A lysine stands out on this mostly helical patch, a positive charge among threonines, asparagines and hydrophobic side chains. It belongs to the target, a helix-turn-helix transcriptional regulator from Treponema, and the binder is a nanobody. Every structure and binding change here is a computational prediction, not an observation.

Target: MQVDYTKLWSRYKEMGHKNKTDLIEMAGISTNILAKLTKGEFISMDSIQRICKALNCDVGDICVINNVEG

Starting nanobody: EVKLVESGGGLVQPGGSLRLSCAASGSLSSLVVVGWYRQTPGKQRDLVADIIGETSTDYGDSVKGRFTISRDNTKNTVYLQMNSLKPEDTAVYYCYGYDEDGRKYWGQGTQVTVSS

Predicted structure:
Amino acid sequence: MQVDYTKLWSRYKEMGHKNKTDLIEMAGISTNILAKLTKGEFISMDSIQRICKALNCDVGDICVINNVEG
Amino acid sequence: EVKLVESGGGLVQPGGSLRLSCAASGSLSSLVVVGWYRQTPGKQRDLVADIIGETSTDYGDSVKGRFTISRDNTKNTVYLQMNSLKPEDTAVYYCYGYDEDGRKYWGQGTQVTVSS
């Protein structure tokens, strides 16, 4: 897992949203981007911007980059 | 074109179990999201469960721990195993999917009735 998106889903749930697929329409992201979020994969900064706009937050509020070795 | 057809609904007593199946007429693997919604008369459809990609599952709060969703791409089928059924689970259950282009597909629904 390259990116930990736990913060995204925690904030999403706190805002009252229960269905992850609603993020597709809310943020204007593709189904493939949604799948990448659930797998912990890299997504474009454009996709990050769209998500942050929908959730009224910044990049650090939705993810943590896994750069730690050992 | 993908068509979704639900089966396995019926009448069951409280505490019983039921397994719903959703057969895809196209390729199930073309769907990025597959899942189930349910609807009681006069209410909007509520999420029961879905699978995003191959492994990410979500459940509605009222069914968590009792229902299990799975997909079998070799059989072109999505399953919903429903255990510990309650009268509140009575509804029409709809299979749904999203493809990579964002197209939504819905089945026509199967009735589940939980009553003694």

Numbering runs sequentially along each chain, without an antibody scheme. Each candidate changes the current lead, initially the starting nanobody, and is compared with it.

## Candidate 1

What follows from I to T at position 52, D to Y at 58 and Y to E at 96?

Prediction: The combination is severely damaging, leaving no reliable pose. In the lead, CDR2's I52 lies against target K20, T21, L34, A35 and T38, D58 forms a salt bridge with K20, and CDR3's Y96 grazes T21. Lost packing or charge pairing could be responsible.

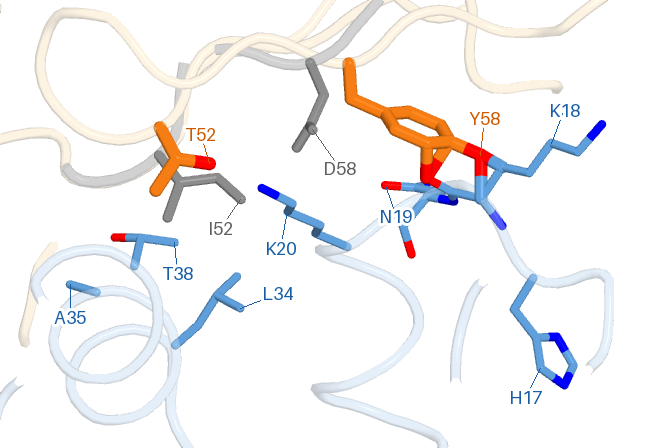
Changes at 52 and 58 near target K20 and L34, with old side chains gray, new ones orange and target residues blue. Dashes in these pictures mark polar contacts in a single prediction; the text counts only contacts that most of the models share.

## Candidate 2

How about I to L at position 52, S to F at 56 and Y to P at 98?

Prediction: These too are very damaging, and no convincing complex forms. Leucine branches differently, phenylalanine adds bulk beside target T38, and proline removes the CDR3 ring resting on target T21, I24 and T31. Their effects cannot be separated.

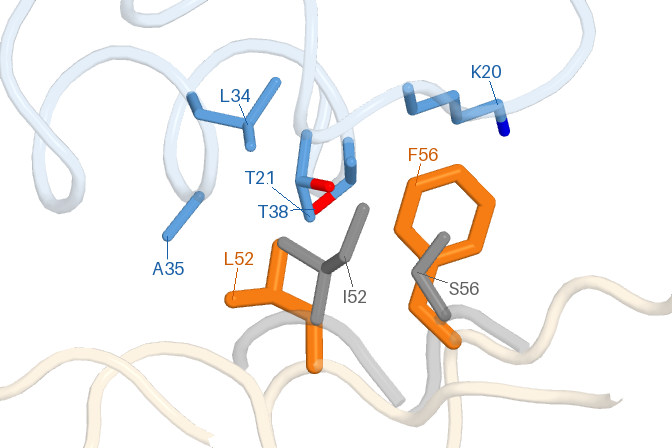
Changes at 52 and 56 near target L34 and T38, laid onto the lead's pose.

## Candidate 3

What does I to N at position 52 do alone?

Prediction: It is heavily damaging, with no dependable pose. A polar amide probably cannot replace isoleucine against hydrophobic target L34 and A35.

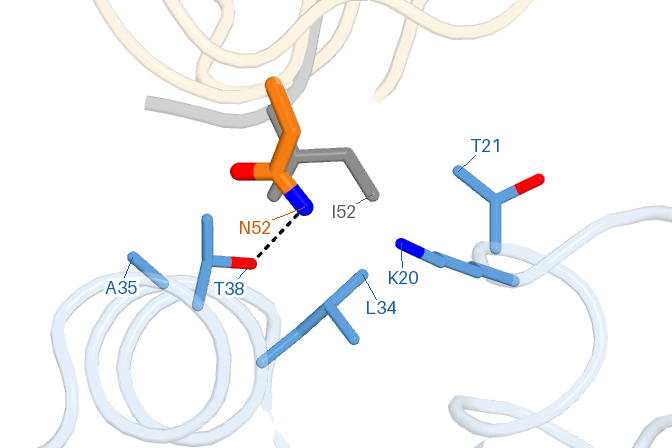
I to N at position 52, near target L34 and A35.

## Candidate 4

How does the nanobody take S to D at position 56, D to E at 58 and D to G at 101?

Prediction: The set is tolerated, with little net effect, so the lead stays. D56 still touches target T38, and E58 trades the K20 salt bridge for a hydrogen bond to that lysine's backbone. Position 101 has no steady contact either way. Binder Y98 gains a hydrogen bond to target E25 while E100 loses its backbone bond to target T31, so gains and losses may cancel.

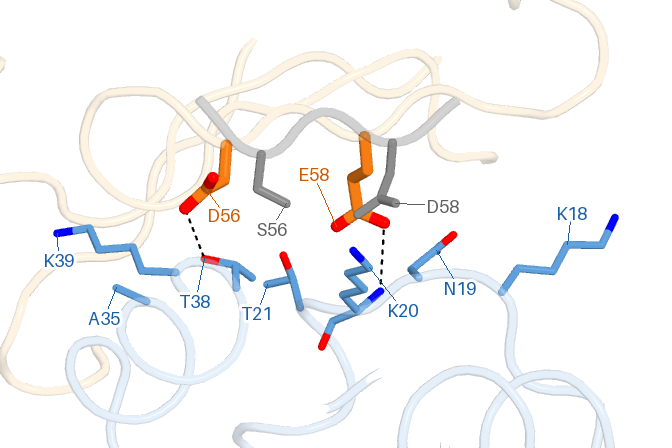
Changes at 56 and 58, near target K20 and T38.

## Candidate 5

What about I to Q at position 52?

Prediction: Glutamine is badly damaging, and the pose becomes uncertain. Its extra length over asparagine does not help, suggesting that this spot needs nonpolar packing.

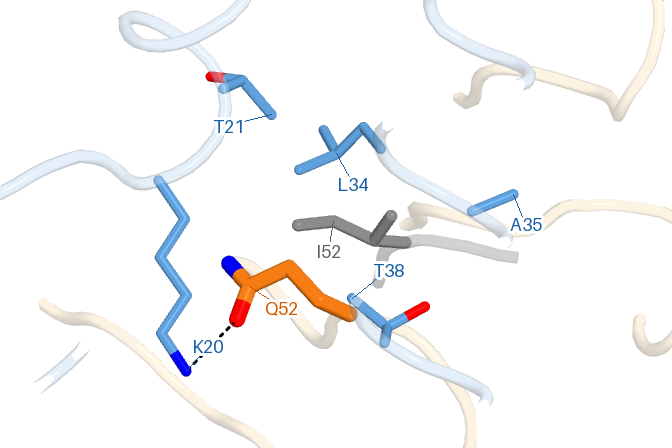
I to Q at position 52, near target L34, A35 and T38.

## Candidate 6

What comes of D to L at position 50, in CDR2?

Prediction: The change is severely damaging, with no credible pose. D50 only brushes target T21, so lost contact explains little. Leucine may be a poor match for polar surroundings.

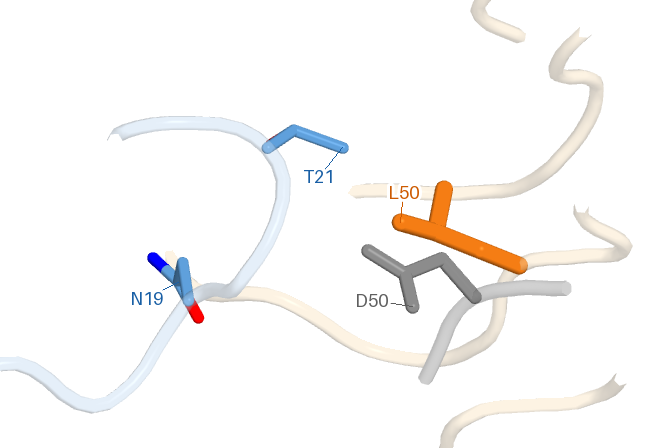
D to L at position 50, near target N19 and T21.

## Candidate 7

How does Y to F at position 98 fare?

Prediction: It is tolerated, essentially neutral, and not kept. The ring still rests on target T21, I24 and T31, so the hydroxyl appears dispensable.

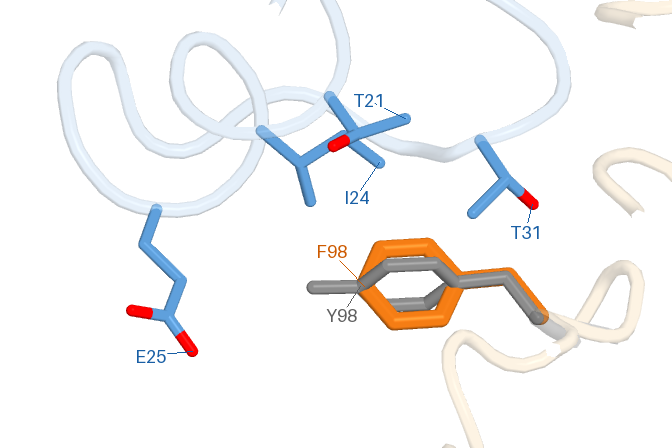
Y to F at position 98, near target T21, I24 and T31.

## Candidate 8

What results from D to R at position 50, Y to G at 98 and G to N at 102?

Prediction: Together they are highly damaging, and the nanobody finds no clear placement. Glycine removes the packing at 98, arginine reverses the charge beside target T21, and asparagine adds bulk where G102 skimmed target T31. Any could contribute.

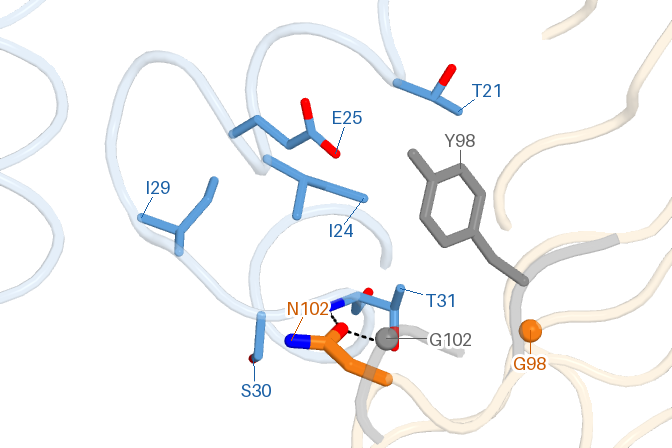
Changes at 98 and 102, near target I24 and T31.

## Candidate 9

Within CDR3, what do Y to F at position 96, Y to M at 98 and D to F at 101 do?

Prediction: The trio is strongly advantageous and becomes the current lead. M98 keeps the packing on target I24 and T31 but leaves T21, as does F96. F101 newly grazes T31, while framework Y37 loses its hydrogen bond to target N19. Flexible methionine or the removed charge may help, but the contacts do not explain so large a gain, and no single change can be credited.

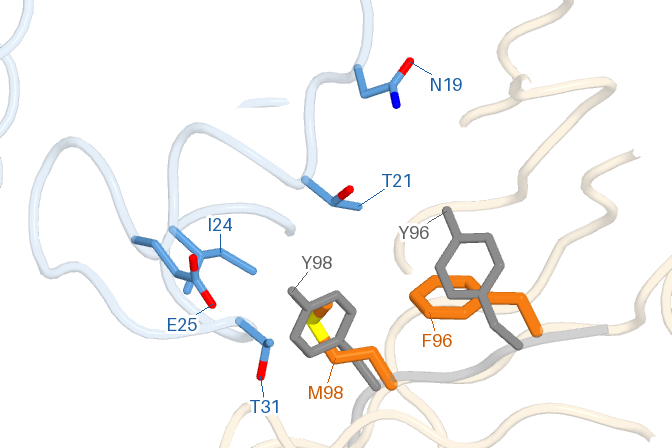
Changes at 96 and 98, near target T21, I24 and T31.

## Candidate 10

What follows from V to A at position 33, D to N at 50 and S to N at 56?

Prediction: This set is very damaging, and no trustworthy pose remains. Alanine shortens a CDR1 side chain that sits against target T21, possibly leaving a gap. The asparagines, replacing residues beside target T21 and T38, could also be responsible.

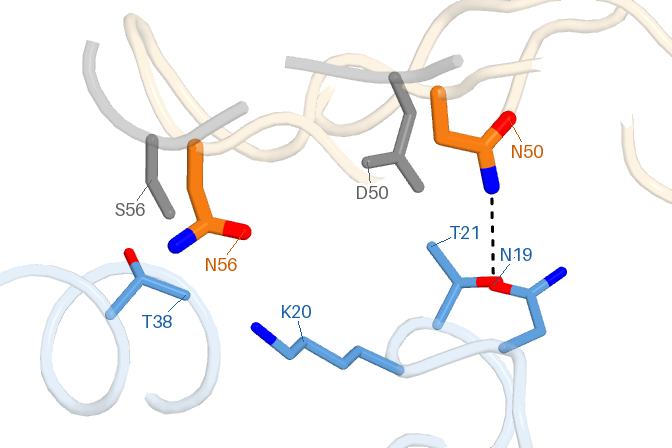
Changes at 50 and 56, near target T21 and T38.

## Candidate 11

How about V to I at position 32, in CDR1?

Prediction: Isoleucine is tolerated but brings no gain, so the lead stands. It touches target T31 as valine does, while binder E100 loses its backbone bond to that threonine.

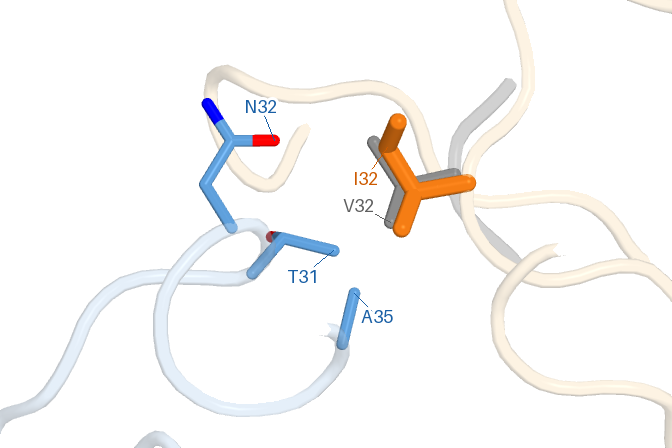
V to I at position 32, near target T31 and N32.

## Candidate 12

What happens with V to T at position 32, S to Y at 56 and D to E at 58?

Prediction: They are tolerated, leaving matters about level, and are not kept. New hydrogen bonds join binder T32 to target T31, Y56 to target K20, and E58 and D50 to target T21. However, E58 binds the K20 backbone in place of the salt bridge, I52 leaves K20, and E100 loses its backbone bond to T31. Extra polar contacts need not improve predicted binding.

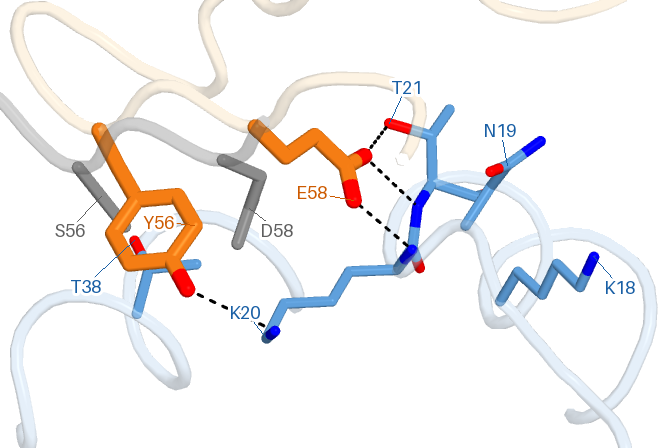
Changes at 56 and 58, near target K20, T21 and T38.

## Candidate 13

What does S to H at position 56 do?

Prediction: Histidine is tolerated, with no real difference, and the lead is unchanged. It retains contact with target T38 and adds a hydrogen bond to K20, which may merely replace one to water.

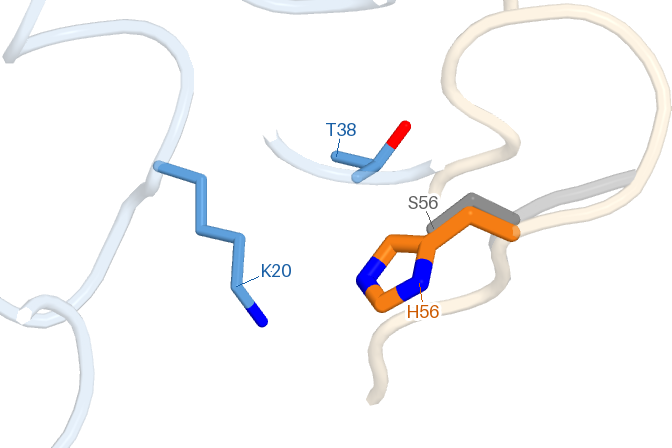
S to H at position 56, near target K20 and T38.

## Candidate 14

How do M to E at position 98, D to T at 99 and F to D at 101 fare?

Prediction: The result is severely damaging, with no reliable complex. The lead's M98 packs against target I24 and T31, D99 makes a backbone bond to T31, and F101 brushes it. Swapping hydrophobic side chains for acids is a plausible cause, though position 99 may contribute.

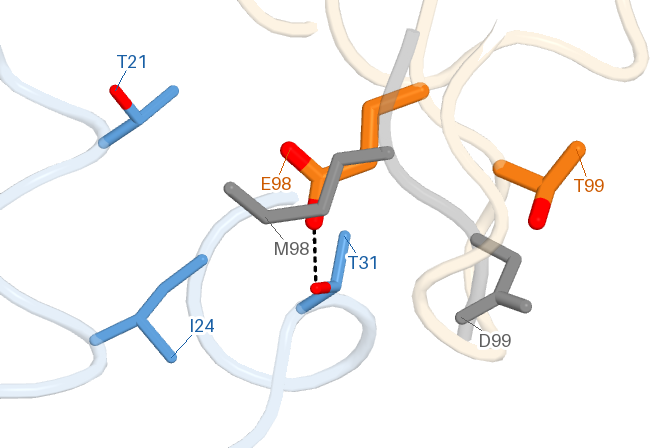
Changes at 98 and 99, near target I24 and T31.

## Candidate 15

What about E to T at position 100, in CDR3?

Prediction: Threonine is damaging. The backbone bond to target T31 survives, but the lead's hydrogen bond from E100 to target N32 disappears, probably because threonine is too short.

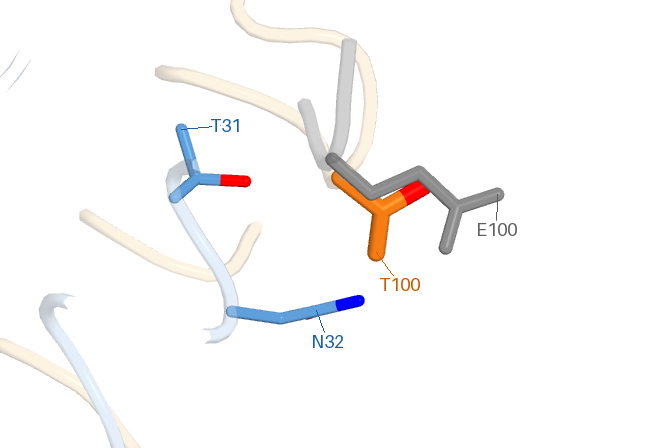
E to T at position 100, near target T31 and N32.

## Candidate 16

What comes of D to Q at position 50?

Prediction: Glutamine is advantageous and is carried forward. Where aspartate only grazed target T21, Q50 hydrogen-bonds to target N19, and binder Y37 regains its own bond to N19. A longer, neutral amide seems to supply the reach and polarity this spot needs, whereas leucine cannot make such bonds.

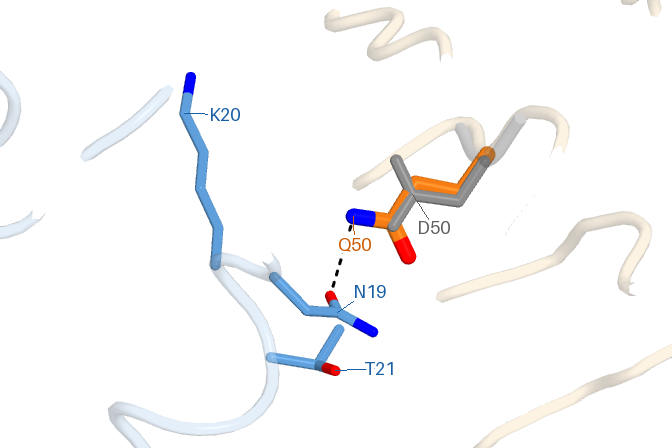
D to Q at position 50, near target N19 and T21.

## Candidate 17

How does K to Q at position 104, in CDR3, turn out?

Prediction: This change is damaging. K104 lightly touches target E25, while glutamine makes no lasting contact. Opposite charges attract at a distance, which may make the lysine more useful than it looks.

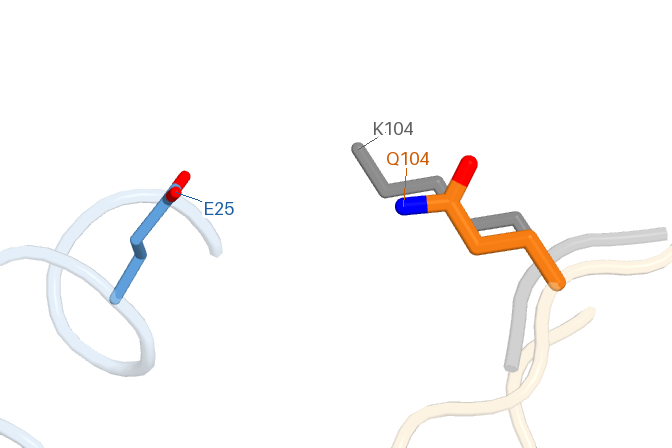
K to Q at position 104, near target E25.

## Candidate 18

What does V to I at position 33 do?

Prediction: It is advantageous and joins the current lead. I33 still sits against target T21, and binder Q50 gains a hydrogen bond to T21, although M98 leaves target I24. The extra carbon may make for a snugger fit.

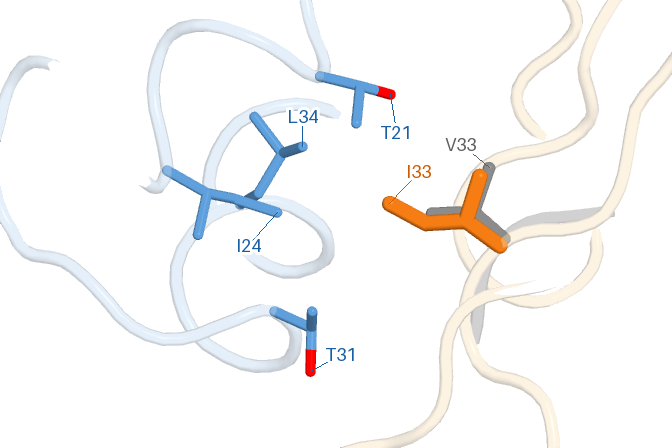
V to I at position 33, near target T21 and I24.

## What the target wants

Candidate 18 is the best design, with a confidently modelled interface and much better predicted binding than the start. It carries I33, Q50, F96, M98 and F101.

Final nanobody: EVKLVESGGGLVQPGGSLRLSCAASGSLSSLVIVGWYRQTPGKQRDLVAQIIGETSTDYGDSVKGRFTISRDNTKNTVYLQMNSLKPEDTAVYYCFGMDEFGRKYWGQGTQVTVSS

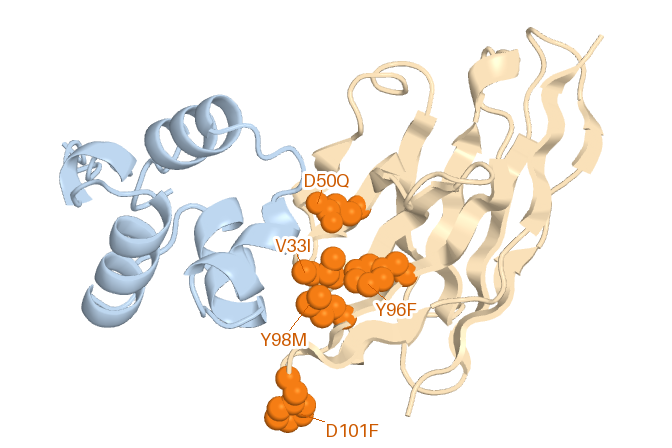
The final complex, with the target pale blue, the binder pale orange and changed side chains as orange spheres.

The predictions favor a hydrophobic center: isoleucine at binder position 52 against target K20, L34, A35 and T38, isoleucine at 33 against T21, and a sizeable nonpolar residue at 98 beside T21 and T31. Methionine there does best in company with F96 and F101.

Around it, they favor glutamine at 50, bonding to target N19 and T21, with Y37 also reaching N19. The backbone at 99 and 100 holds target T31, and glutamate at 100 and lysine at 104 are worth keeping. Positions 32, 56 and 58 accept some variation without predicted gain.

They argue against polar amides at 52 and leucine at 50. Proline, glycine or glutamate at 98 also look risky, though each appears only alongside other changes.